The target is an HNH endonuclease: MKICTGCKESKPLNEFGNWKRSKDGKYPRCILCKRDYDKEYYKTNSNRAGYLKVAAKALTDRNQQWVWDYLLSHPCVDCGEPDPIVLEFDHVRGEKHNNISKMIRVNSLEMIQTEIAKCEVRCANCHRRVTYKRAGWFVGTATNIGM

The starting antibody Fv, numbered sequentially along each chain: VH: DVQLQESGPSLVKPSQTLSLTCSVTGDSFRRIVVSWIRKFPGNRLEYMGYVAYTGTISYNPSLKSRISITRDTSKNQYYLDLNSVTTEDTATYYCANGTFKYWGQGTLVTVSA VL: DIVLTQSPATLSVTPGNSVSLSCRASQSVVLFLHWYQQKSHESPRLLIKAVSSRMSGIPSRFSGSGSGTDFTLSINSVETEDFGMYFCQQDVSTPFTFGGGTKLEIK

Here is the predicted structure of the unmutated complex.
Amino acid sequence: MKICTGCKESKPLNEFGNWKRSKDGKYPRCILCKRDYDKEYYKTNSNRAGYLKVAAKALTDRNQQWVWDYLLSHPCVDCGEPDPIVLEFDHVRGEKHNNISKMIRVNSLEMIQTEIAKCEVRCANCHRRVTYKRAGWFVGTATNIGM
Amino acid sequence: DVQLQESGPSLVKPSQTLSLTCSVTGDSFRRIVVSWIRKFPGNRLEYMGYVAYTGTISYNPSLKSRISITRDTSKNQYYLDLNSVTTEDTATYYCANGTFKYWGQGTLVTVSA
Amino acid sequence: DIVLTQSPATLSVTPGNSVSLSCRASQSVVLFLHWYQQKSHESPRLLIKAVSSRMSGIPSRFSGSGSGTDFTLSINSVETEDFGMYFCQQDVSTPFTFGGGTKLEIK
Repeated sequence: MKICTGCKESKPLNEFGNWKRSKDGKYPRCILCKRDYDKEYYKTNSNRAGYLKVAAKALTDRNQQWVWDYLLSHPCVDCGEPDPIVLEFDHVRGEKHNNISKMIRVNSLEMIQTEIAKCEVRCANCHRRVTYKRAGWFVGTATNIGM
Repeated sequence: DVQLQESGPSLVKPSQTLSLTCSVTGDSFRRIVVSWIRKFPGNRLEYMGYVAYTGTISYNPSLKSRISITRDTSKNQYYLDLNSVTTEDTATYYCANGTFKYWGQGTLVTVSA
Repeated sequence: DIVLTQSPATLSVTPGNSVSLSCRASQSVVLFLHWYQQKSHESPRLLIKAVSSRMSGIPSRFSGSGSGTDFTLSINSVETEDFGMYFCQQDVSTPFTFGGGTKLEIK
């Protein structure tokens, strides 16, 4: 006879599962209580994992919506290209912390806004041209191609 | 460079609709981001709304029940309608680009019986 | 809405003196704070974008500083063409908003 630590009842040893690490070779909970504990443990941990996934998606969606709305009202500073799909953030001032696209999933909106304040909005074509000029591309050979 | 110019009536009666046109000229795309801003007699500036390249519209919530911003991209013209005006809508109306770098000259609209 | 409060409402200055104009936001606008000049019978002119970035053709006597909620436009050695209205404006969130303005006038 062994007392189950779950239900507190005295039960025959054959109602306890085997556990080599214990002194009597048996789990401290009877088979029924262990099954109930395992059910509740997986249910609780699954619910927490689901909550964290929903919270991460909500953060990403808020950040993406703000960045999209910002691009809607901020055309390319060089050519005036207004289509947000081809607009990019070109770091032009301060010290770059990270790419805006990487920050959207993991950072607060205020951190993203602080990083965007270091940028000009440029279309992909203008951004590539400016990056090329900064790298000193075209020194008479192709040996120092920057991108 | 972009040039913007407002046009429309200078006098509107209360309860009528104020209708203005912003004509856009210069180099660039057929569609730009256009914003509407007004300046009241006391020198207070108010952002009214914009239309983006995609056609997405953003209105100042204070005007949302009365304002309509539309466009005709074939004419490169942008329109502001403000319904049910009162004397408090008397202002100089501007159109500007999305970053407020280029502004029209402004047109004074007086709302008076 | 983000309220921008400009002070003083009127600033009287003798040409040659330096001045500072204040703009305070009701909540953080990060660095999305811009300064405009408007002279009589003219459209607003963008002077400084993103707190401190002077637009092309703006004299170096104009400078901006600040972050978050507290911003300053400074004019070193005011000239007679500088008199007029000055506005701050935020575009961190819609609706975009302007300050009430500071009138810079001759003393």

Nothing here is measured: every structure and outcome is a computed prediction.

## Variant 1

What do heavy-chain Phe29Trp and light-chain Ser28His/Phe32Trp do to the starting design, our first reference?

The variant is predicted to bind far worse. In the reference, heavy-chain Phe29 rests on target Cys79 and Gly80, and light-chain Phe32 nestles among target Trp66, Tyr70, Gln113, Ile116 and Ala117. Tryptophan may fit poorly at either site, but the variant cannot be placed reliably enough to tell.

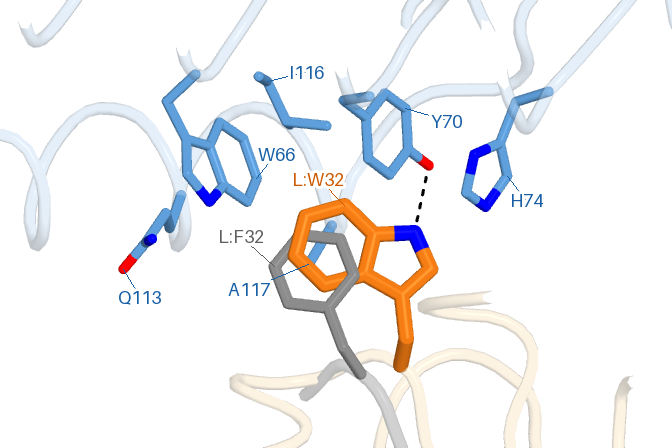
Light-chain Phe32Trp, old side chain gray and new orange, with target residues including Trp66 and Tyr70 in blue. Here and below, any dashes link polar atoms that lie close in one sampled model; the text goes by what most predictions agree on, which may be fewer bonds.

## Variant 2

How do heavy-chain Thr54Asn/Thr99Gln and light-chain Val92Ile fare?

Predicted binding is about the same, so the reference stays. Heavy-chain Gln99 adds a hydrogen bond to the target's Pro75 backbone, and light-chain Ile92 reaches target Gln113. Heavy-chain position 54 loosens its hold on target Leu72, perhaps offsetting these gains.

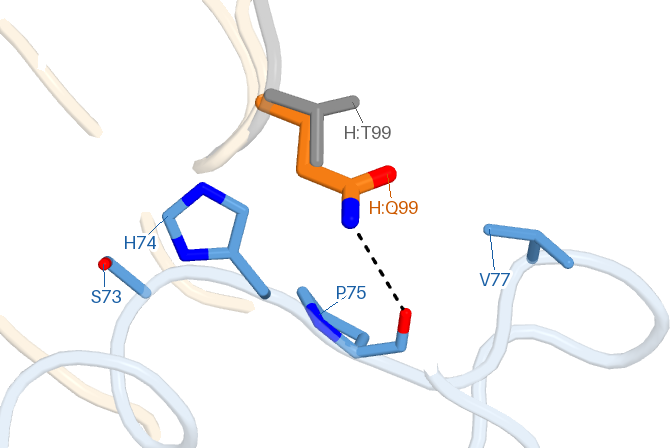
Heavy-chain Thr99Gln beside target His74, Pro75 and Val77.

## Variant 3

What follows from heavy-chain Phe29Leu/Arg31Lys/Thr54Asn?

This variant is predicted to bind about as well and is not kept. The smaller heavy-chain Leu29 loses target Cys79 and Gly80, while heavy-chain Arg30 gains a possibly compensating salt bridge with target Glu81.

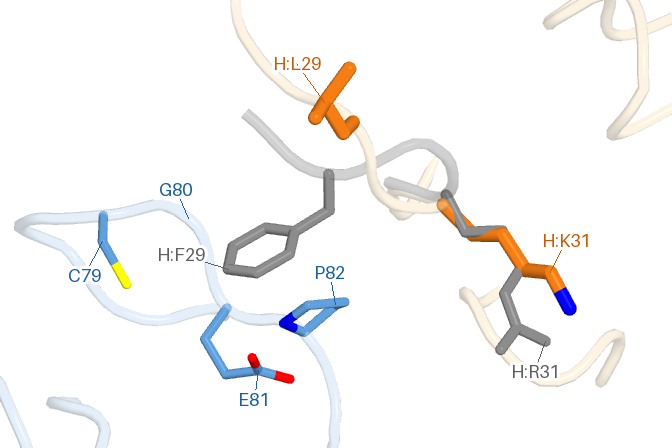
Heavy-chain Phe29Leu/Arg31Lys along the target loop from Cys79 to Pro82.

## Variant 4

Where does heavy-chain Arg31Lys/Ile57Thr/Thr99Gln leave the design?

It is predicted to bind better and becomes the reference. The antibody shifts: heavy-chain Lys31 settles on target Cys79, heavy-chain position 99 trades target His74 for Val77, and light-chain Phe96 picks up that histidine. Heavy-chain position 57 makes no lasting contact before or after. The other two changes each appeared in a neutral variant, so the gain may depend on the combination.

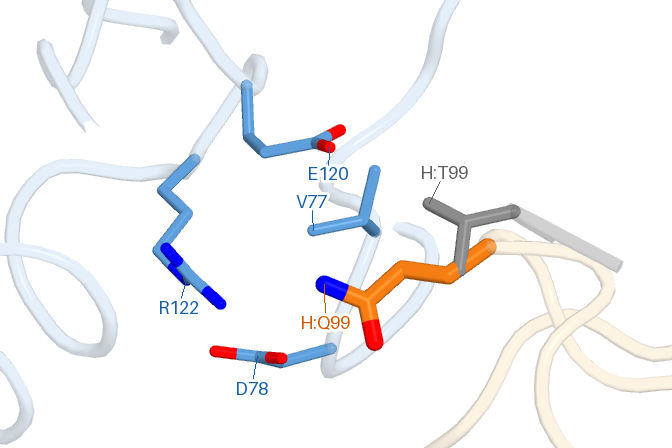
Heavy-chain Thr99Gln near target Val77 and Glu120, with the old binder overlaid on the new pose.

## Variant 5

What happens on adding heavy-chain Arg30Trp/Val33Leu and light-chain Asp91Tyr?

The design is predicted to bind more tightly, and all three changes carry forward. In CDR-H1, Arg30 has no stable partner, whereas Trp30 lies against target Arg129, Val130 and Lys133, whose side-chain carbons suit a broad ring. Heavy-chain Leu33 keeps target Gly80, adds Val77 and forms a backbone-to-backbone hydrogen bond with Asp78. Light-chain Tyr91 retains only the backbone hydrogen bond to target His74. The added nonpolar packing plausibly helps, though no change is tested alone.

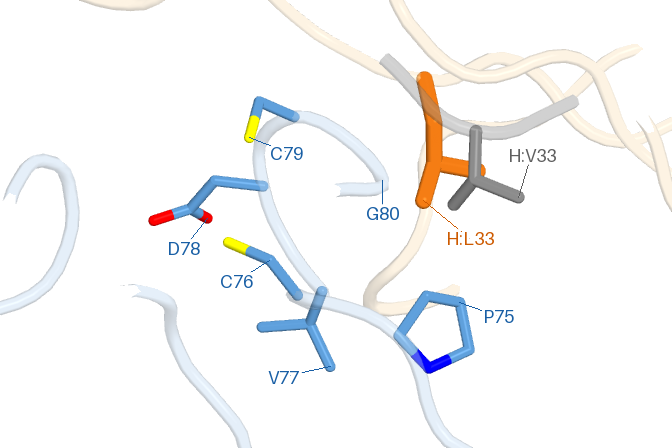
Heavy-chain Val33Leu beside target Val77, Asp78 and Gly80.

## Variant 6

How does the new reference respond to heavy-chain Trp30Arg/Ala52Gln and light-chain Val30Ala?

Much weaker binding is predicted. Heavy-chain Arg30 gives up the target helix around Val130, and light-chain Ala30 loses target Gln113. Heavy-chain Gln52 reaches target Leu72 and Pro82 in a shifted pose that lacks the backbone bond between heavy-chain Leu33 and target Asp78.

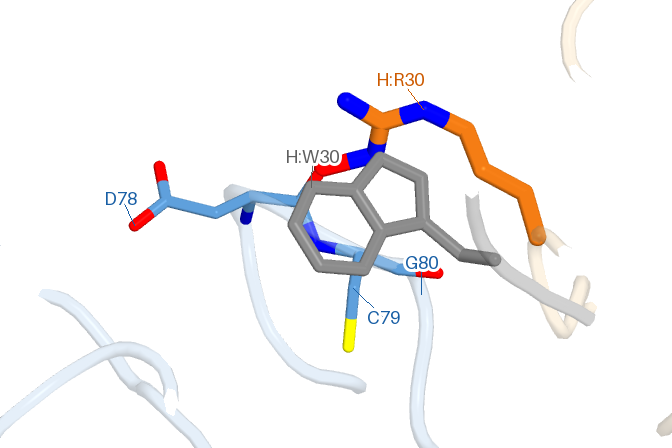
Heavy-chain Trp30Arg with target Asp78, Cys79 and Gly80, the old binder overlaid on the new pose.

## Variant 7

What is the effect of heavy-chain Leu33Arg/Ala52Pro with light-chain Phe96Leu?

The variant is predicted to bind worse. Heavy-chain Arg33 preserves the backbone bond to target Asp78 but exchanges Val77 for Cys79, while heavy-chain Pro52 still meets target Gly80. Losing the leucine–valine pairing may matter, as may the loss of light-chain Phe96's glancing contact with target Ser73 and His74.

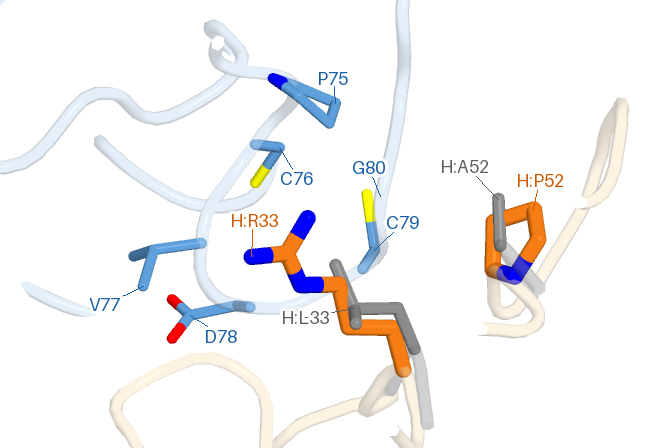
Heavy-chain Leu33Arg/Ala52Pro along target Pro75 to Gly80.

## Variant 8

What about heavy-chain Tyr53Arg and light-chain Phe32Asp/Ser53Thr?

This combination is predicted to bind far more weakly. Position 53 keeps its contacts in both antibody chains. Light-chain Asp32 hydrogen-bonds to target Tyr70 but abandons the packing against Trp66, Tyr70, Ile116 and Ala117. A charge facing this hydrophobic patch is the likeliest cause.

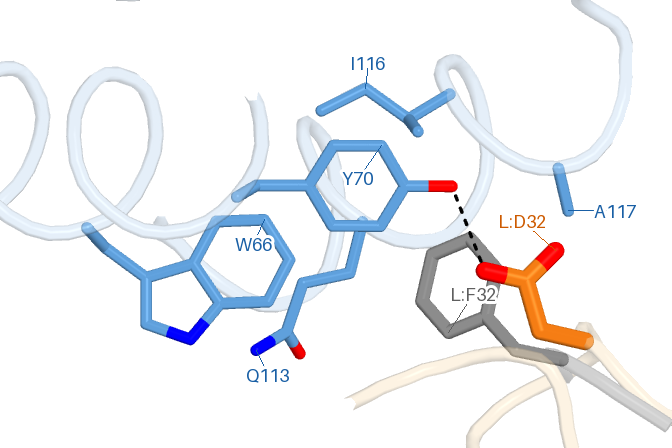
Light-chain Phe32Asp among target Trp66, Tyr70, Ile116 and Ala117.

## Variant 9

How does light-chain Phe32Leu/Tyr91Asp/Val92Phe compare?

It is predicted to bind about equally well, and the reference stands. Light-chain Leu32 holds only target Ala117, but light-chain Phe92 now covers target Trp66 and Gln113, and light-chain Asp91 hydrogen-bonds to target His74. The new ring may make up for the one removed.

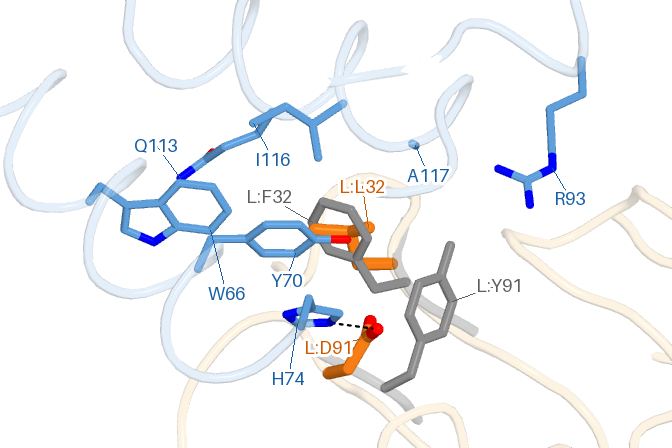
Light-chain Phe32Leu/Tyr91Asp with target Trp66, His74 and Ala117.

## Variant 10

What comes of heavy-chain Trp30Gln/Tyr50Gln and light-chain Ala50Gln?

The result is predicted to bind much worse. Heavy-chain Gln50 hydrogen-bonds to target Leu72 and Ser73, and light-chain Gln50 to target Arg93 and Ala117. However, the tryptophan's packing disappears, the pose moves, and heavy-chain Leu33 loses its bond to target Asp78. The new polar contacts, which compete with water, apparently cannot repay those losses.

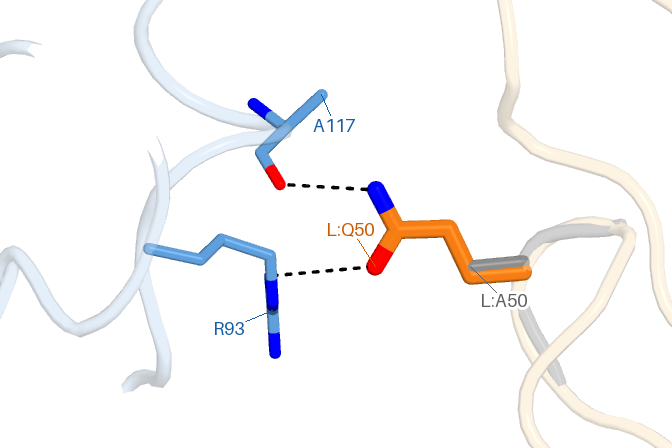
Light-chain Ala50Gln near target Arg93 and Ala117, with the old binder overlaid on the new pose.

## Variant 11

What does heavy-chain Ile32Val/Tyr53Phe/Gln99Asp do?

Predicted binding is essentially unchanged, and the changes are not kept. Heavy-chain Phe53 retains the packing and backbone bond with target Cys79, suggesting that the hydroxyl is dispensable. Heavy-chain Asp99 still meets target Val77, though it sits near the like-charged Glu120.

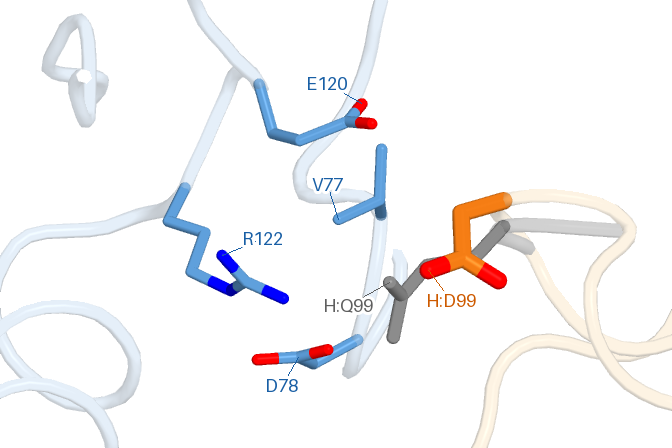
Heavy-chain Gln99Asp near target Val77 and Glu120.

## Variant 12

How does heavy-chain Lys31Asn/Leu33Ile/Ala52Gly turn out?

It is predicted to bind more weakly. Heavy-chain Ile33 keeps leucine's contacts, and heavy-chain Asn31 rests on target Cys79. Heavy-chain Gly52, lacking alanine's methyl group, only grazes target Gly80. That may contribute, but the contacts offer no clear explanation.

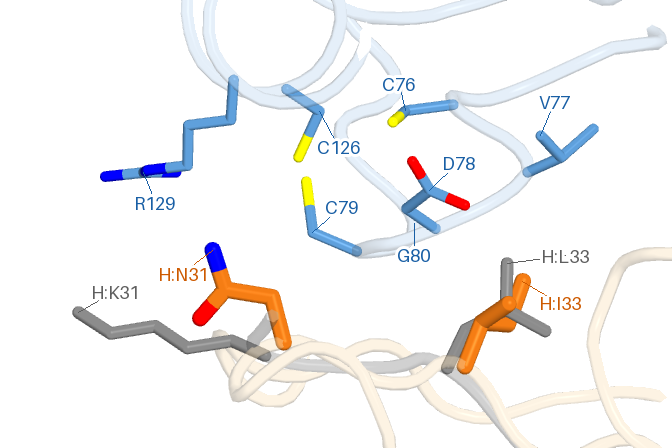
Heavy-chain Lys31Asn/Leu33Ile beside target Val77 to Gly80.

## Variant 13

What results from heavy-chain Phe29Gly/Tyr53Glu and light-chain Phe32Gly?

The design is predicted to bind worse. Heavy-chain Gly29 loses target Arg129, and light-chain Gly32 leaves the target's Trp66 patch altogether, while heavy-chain Glu53 still holds target Cys79. The missing rings are the probable cause, perhaps along with greater loop flexibility.

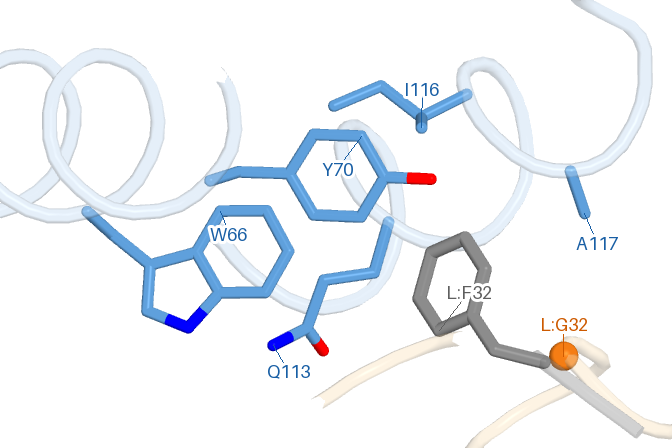
Light-chain Phe32Gly facing target Trp66, Tyr70 and Ile116.

## Variant 14

How do heavy-chain Thr56Ser and light-chain Phe32Ser/Lys49Ala affect the design?

It is predicted to bind far worse. Light-chain Ser32 merely brushes target Tyr70, removing the framework lysine eliminates a salt bridge with target Glu120, and heavy-chain Ser56 loosens from target Pro82. The costs of lost packing and lost charge pairing cannot be separated.

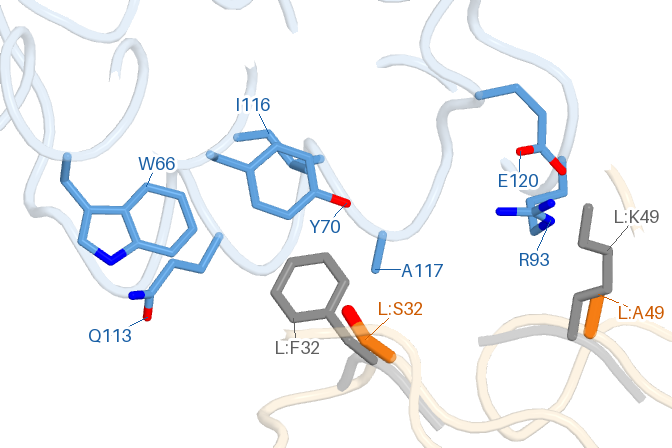
Light-chain Phe32Ser/Lys49Ala with target Tyr70, Arg93 and Glu120.

## Variant 15

What happens with light-chain Val30Thr/Phe32Trp/Val92Leu?

Far weaker binding is predicted. Light-chain Trp32 hydrogen-bonds to target Tyr70 but cedes target Trp66 to light-chain Leu92. The antibody shifts, costing heavy-chain Leu33 its bond to target Asp78. As in variant 1, the larger ring may be hard to accommodate.

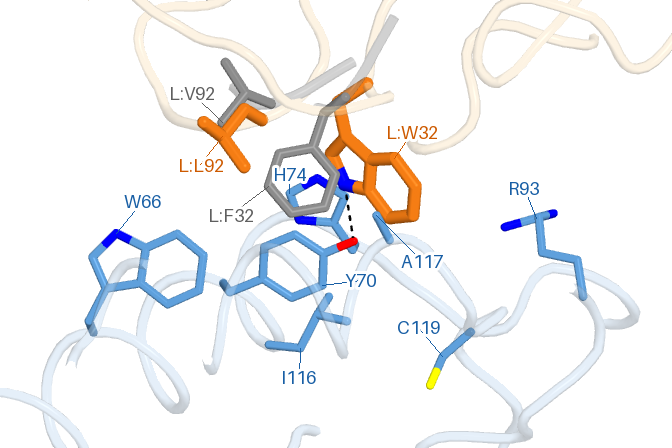
Light-chain Phe32Trp/Val92Leu near target Trp66, Tyr70 and Ala117.

## Variant 16

Where do heavy-chain Ala52Ile and light-chain Ser53Arg/Tyr91His lead?

The variant is predicted to bind much worse. No reliable pose emerges, so only the old contacts offer clues. Isoleucine may crowd target Gly80, arginine may repel target Arg93, and histidine replaces a residue whose backbone bonds to target His74.

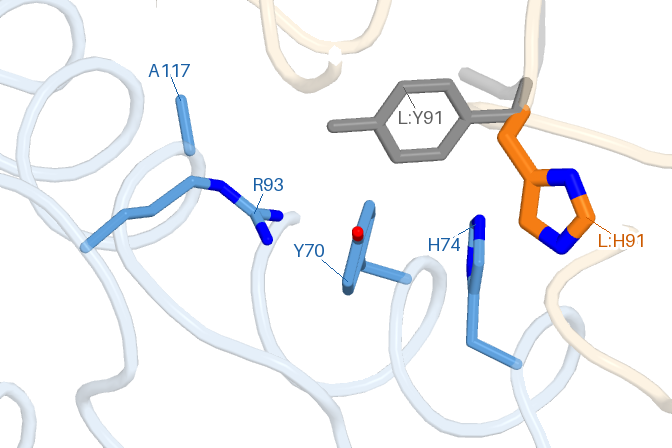
Light-chain Tyr91His near target Tyr70 and His74, with the variant overlaid on the reference pose.

## Variant 17

How do heavy-chain Tyr50Phe/Thr56Pro and light-chain Phe32His fare?

This design is predicted to bind far more weakly. The more polar light-chain His32 loses target Trp66 and Ile116. Heavy-chain Phe50 and Pro56 move onto target Leu72, and the shifted pose again lacks the backbone bond to target Asp78. Changes in either chain could be responsible.

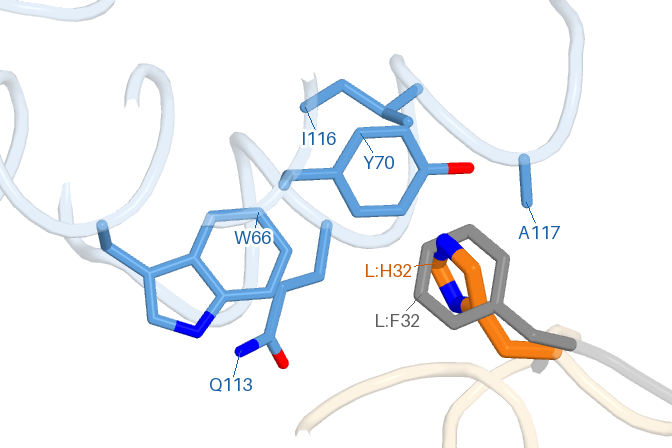
Light-chain Phe32His among target Trp66, Tyr70, Gln113 and Ala117.

## The design and its interface

Variant 5 is the best overall, carrying heavy-chain Arg30Trp/Arg31Lys/Val33Leu/Ile57Thr/Thr99Gln and light-chain Asp91Tyr. It is predicted to bind far better than the start, with moderate confidence in the modelled interface.

Its sequence: VH: DVQLQESGPSLVKPSQTLSLTCSVTGDSFWKILVSWIRKFPGNRLEYMGYVAYTGTTSYNPSLKSRISITRDTSKNQYYLDLNSVTTEDTATYYCANGQFKYWGQGTLVTVSA VL: DIVLTQSPATLSVTPGNSVSLSCRASQSVVLFLHWYQQKSHESPRLLIKAVSSRMSGIPSRFSGSGSGTDFTLSINSVETEDFGMYFCQQYVSTPFTFGGGTKLEIK

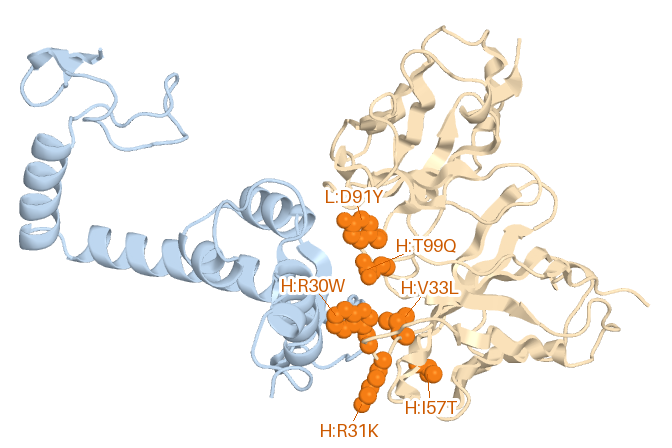
The final complex, target pale blue and binder pale orange, with side chains that differ from the start as orange spheres.

On the heavy chain, the predictions favor aromatic Phe29 and Trp30 against the target's Arg129 helix, and nonpolar Leu33 and small Ala52 against its Val77–Gly80 loop. Heavy-chain positions 33 and 53 hold that loop through backbone hydrogen bonds. On the light chain, they favor Phe32 on the target's hydrophobic Trp66, Tyr70, Ile116 and Ala117 patch, with leucine tolerated in a variant that also carries light-chain Phe92. Keeping light-chain Lys49 opposite target Glu120 also looks useful.

Because the changes come in groups, each preference is an inference. The predictions argue against tiny, polar or oversized residues at light-chain 32, replacing heavy-chain Trp30 or Ala52, and gaining side-chain hydrogen bonds at the expense of nonpolar packing and the backbone pairing with target Asp78.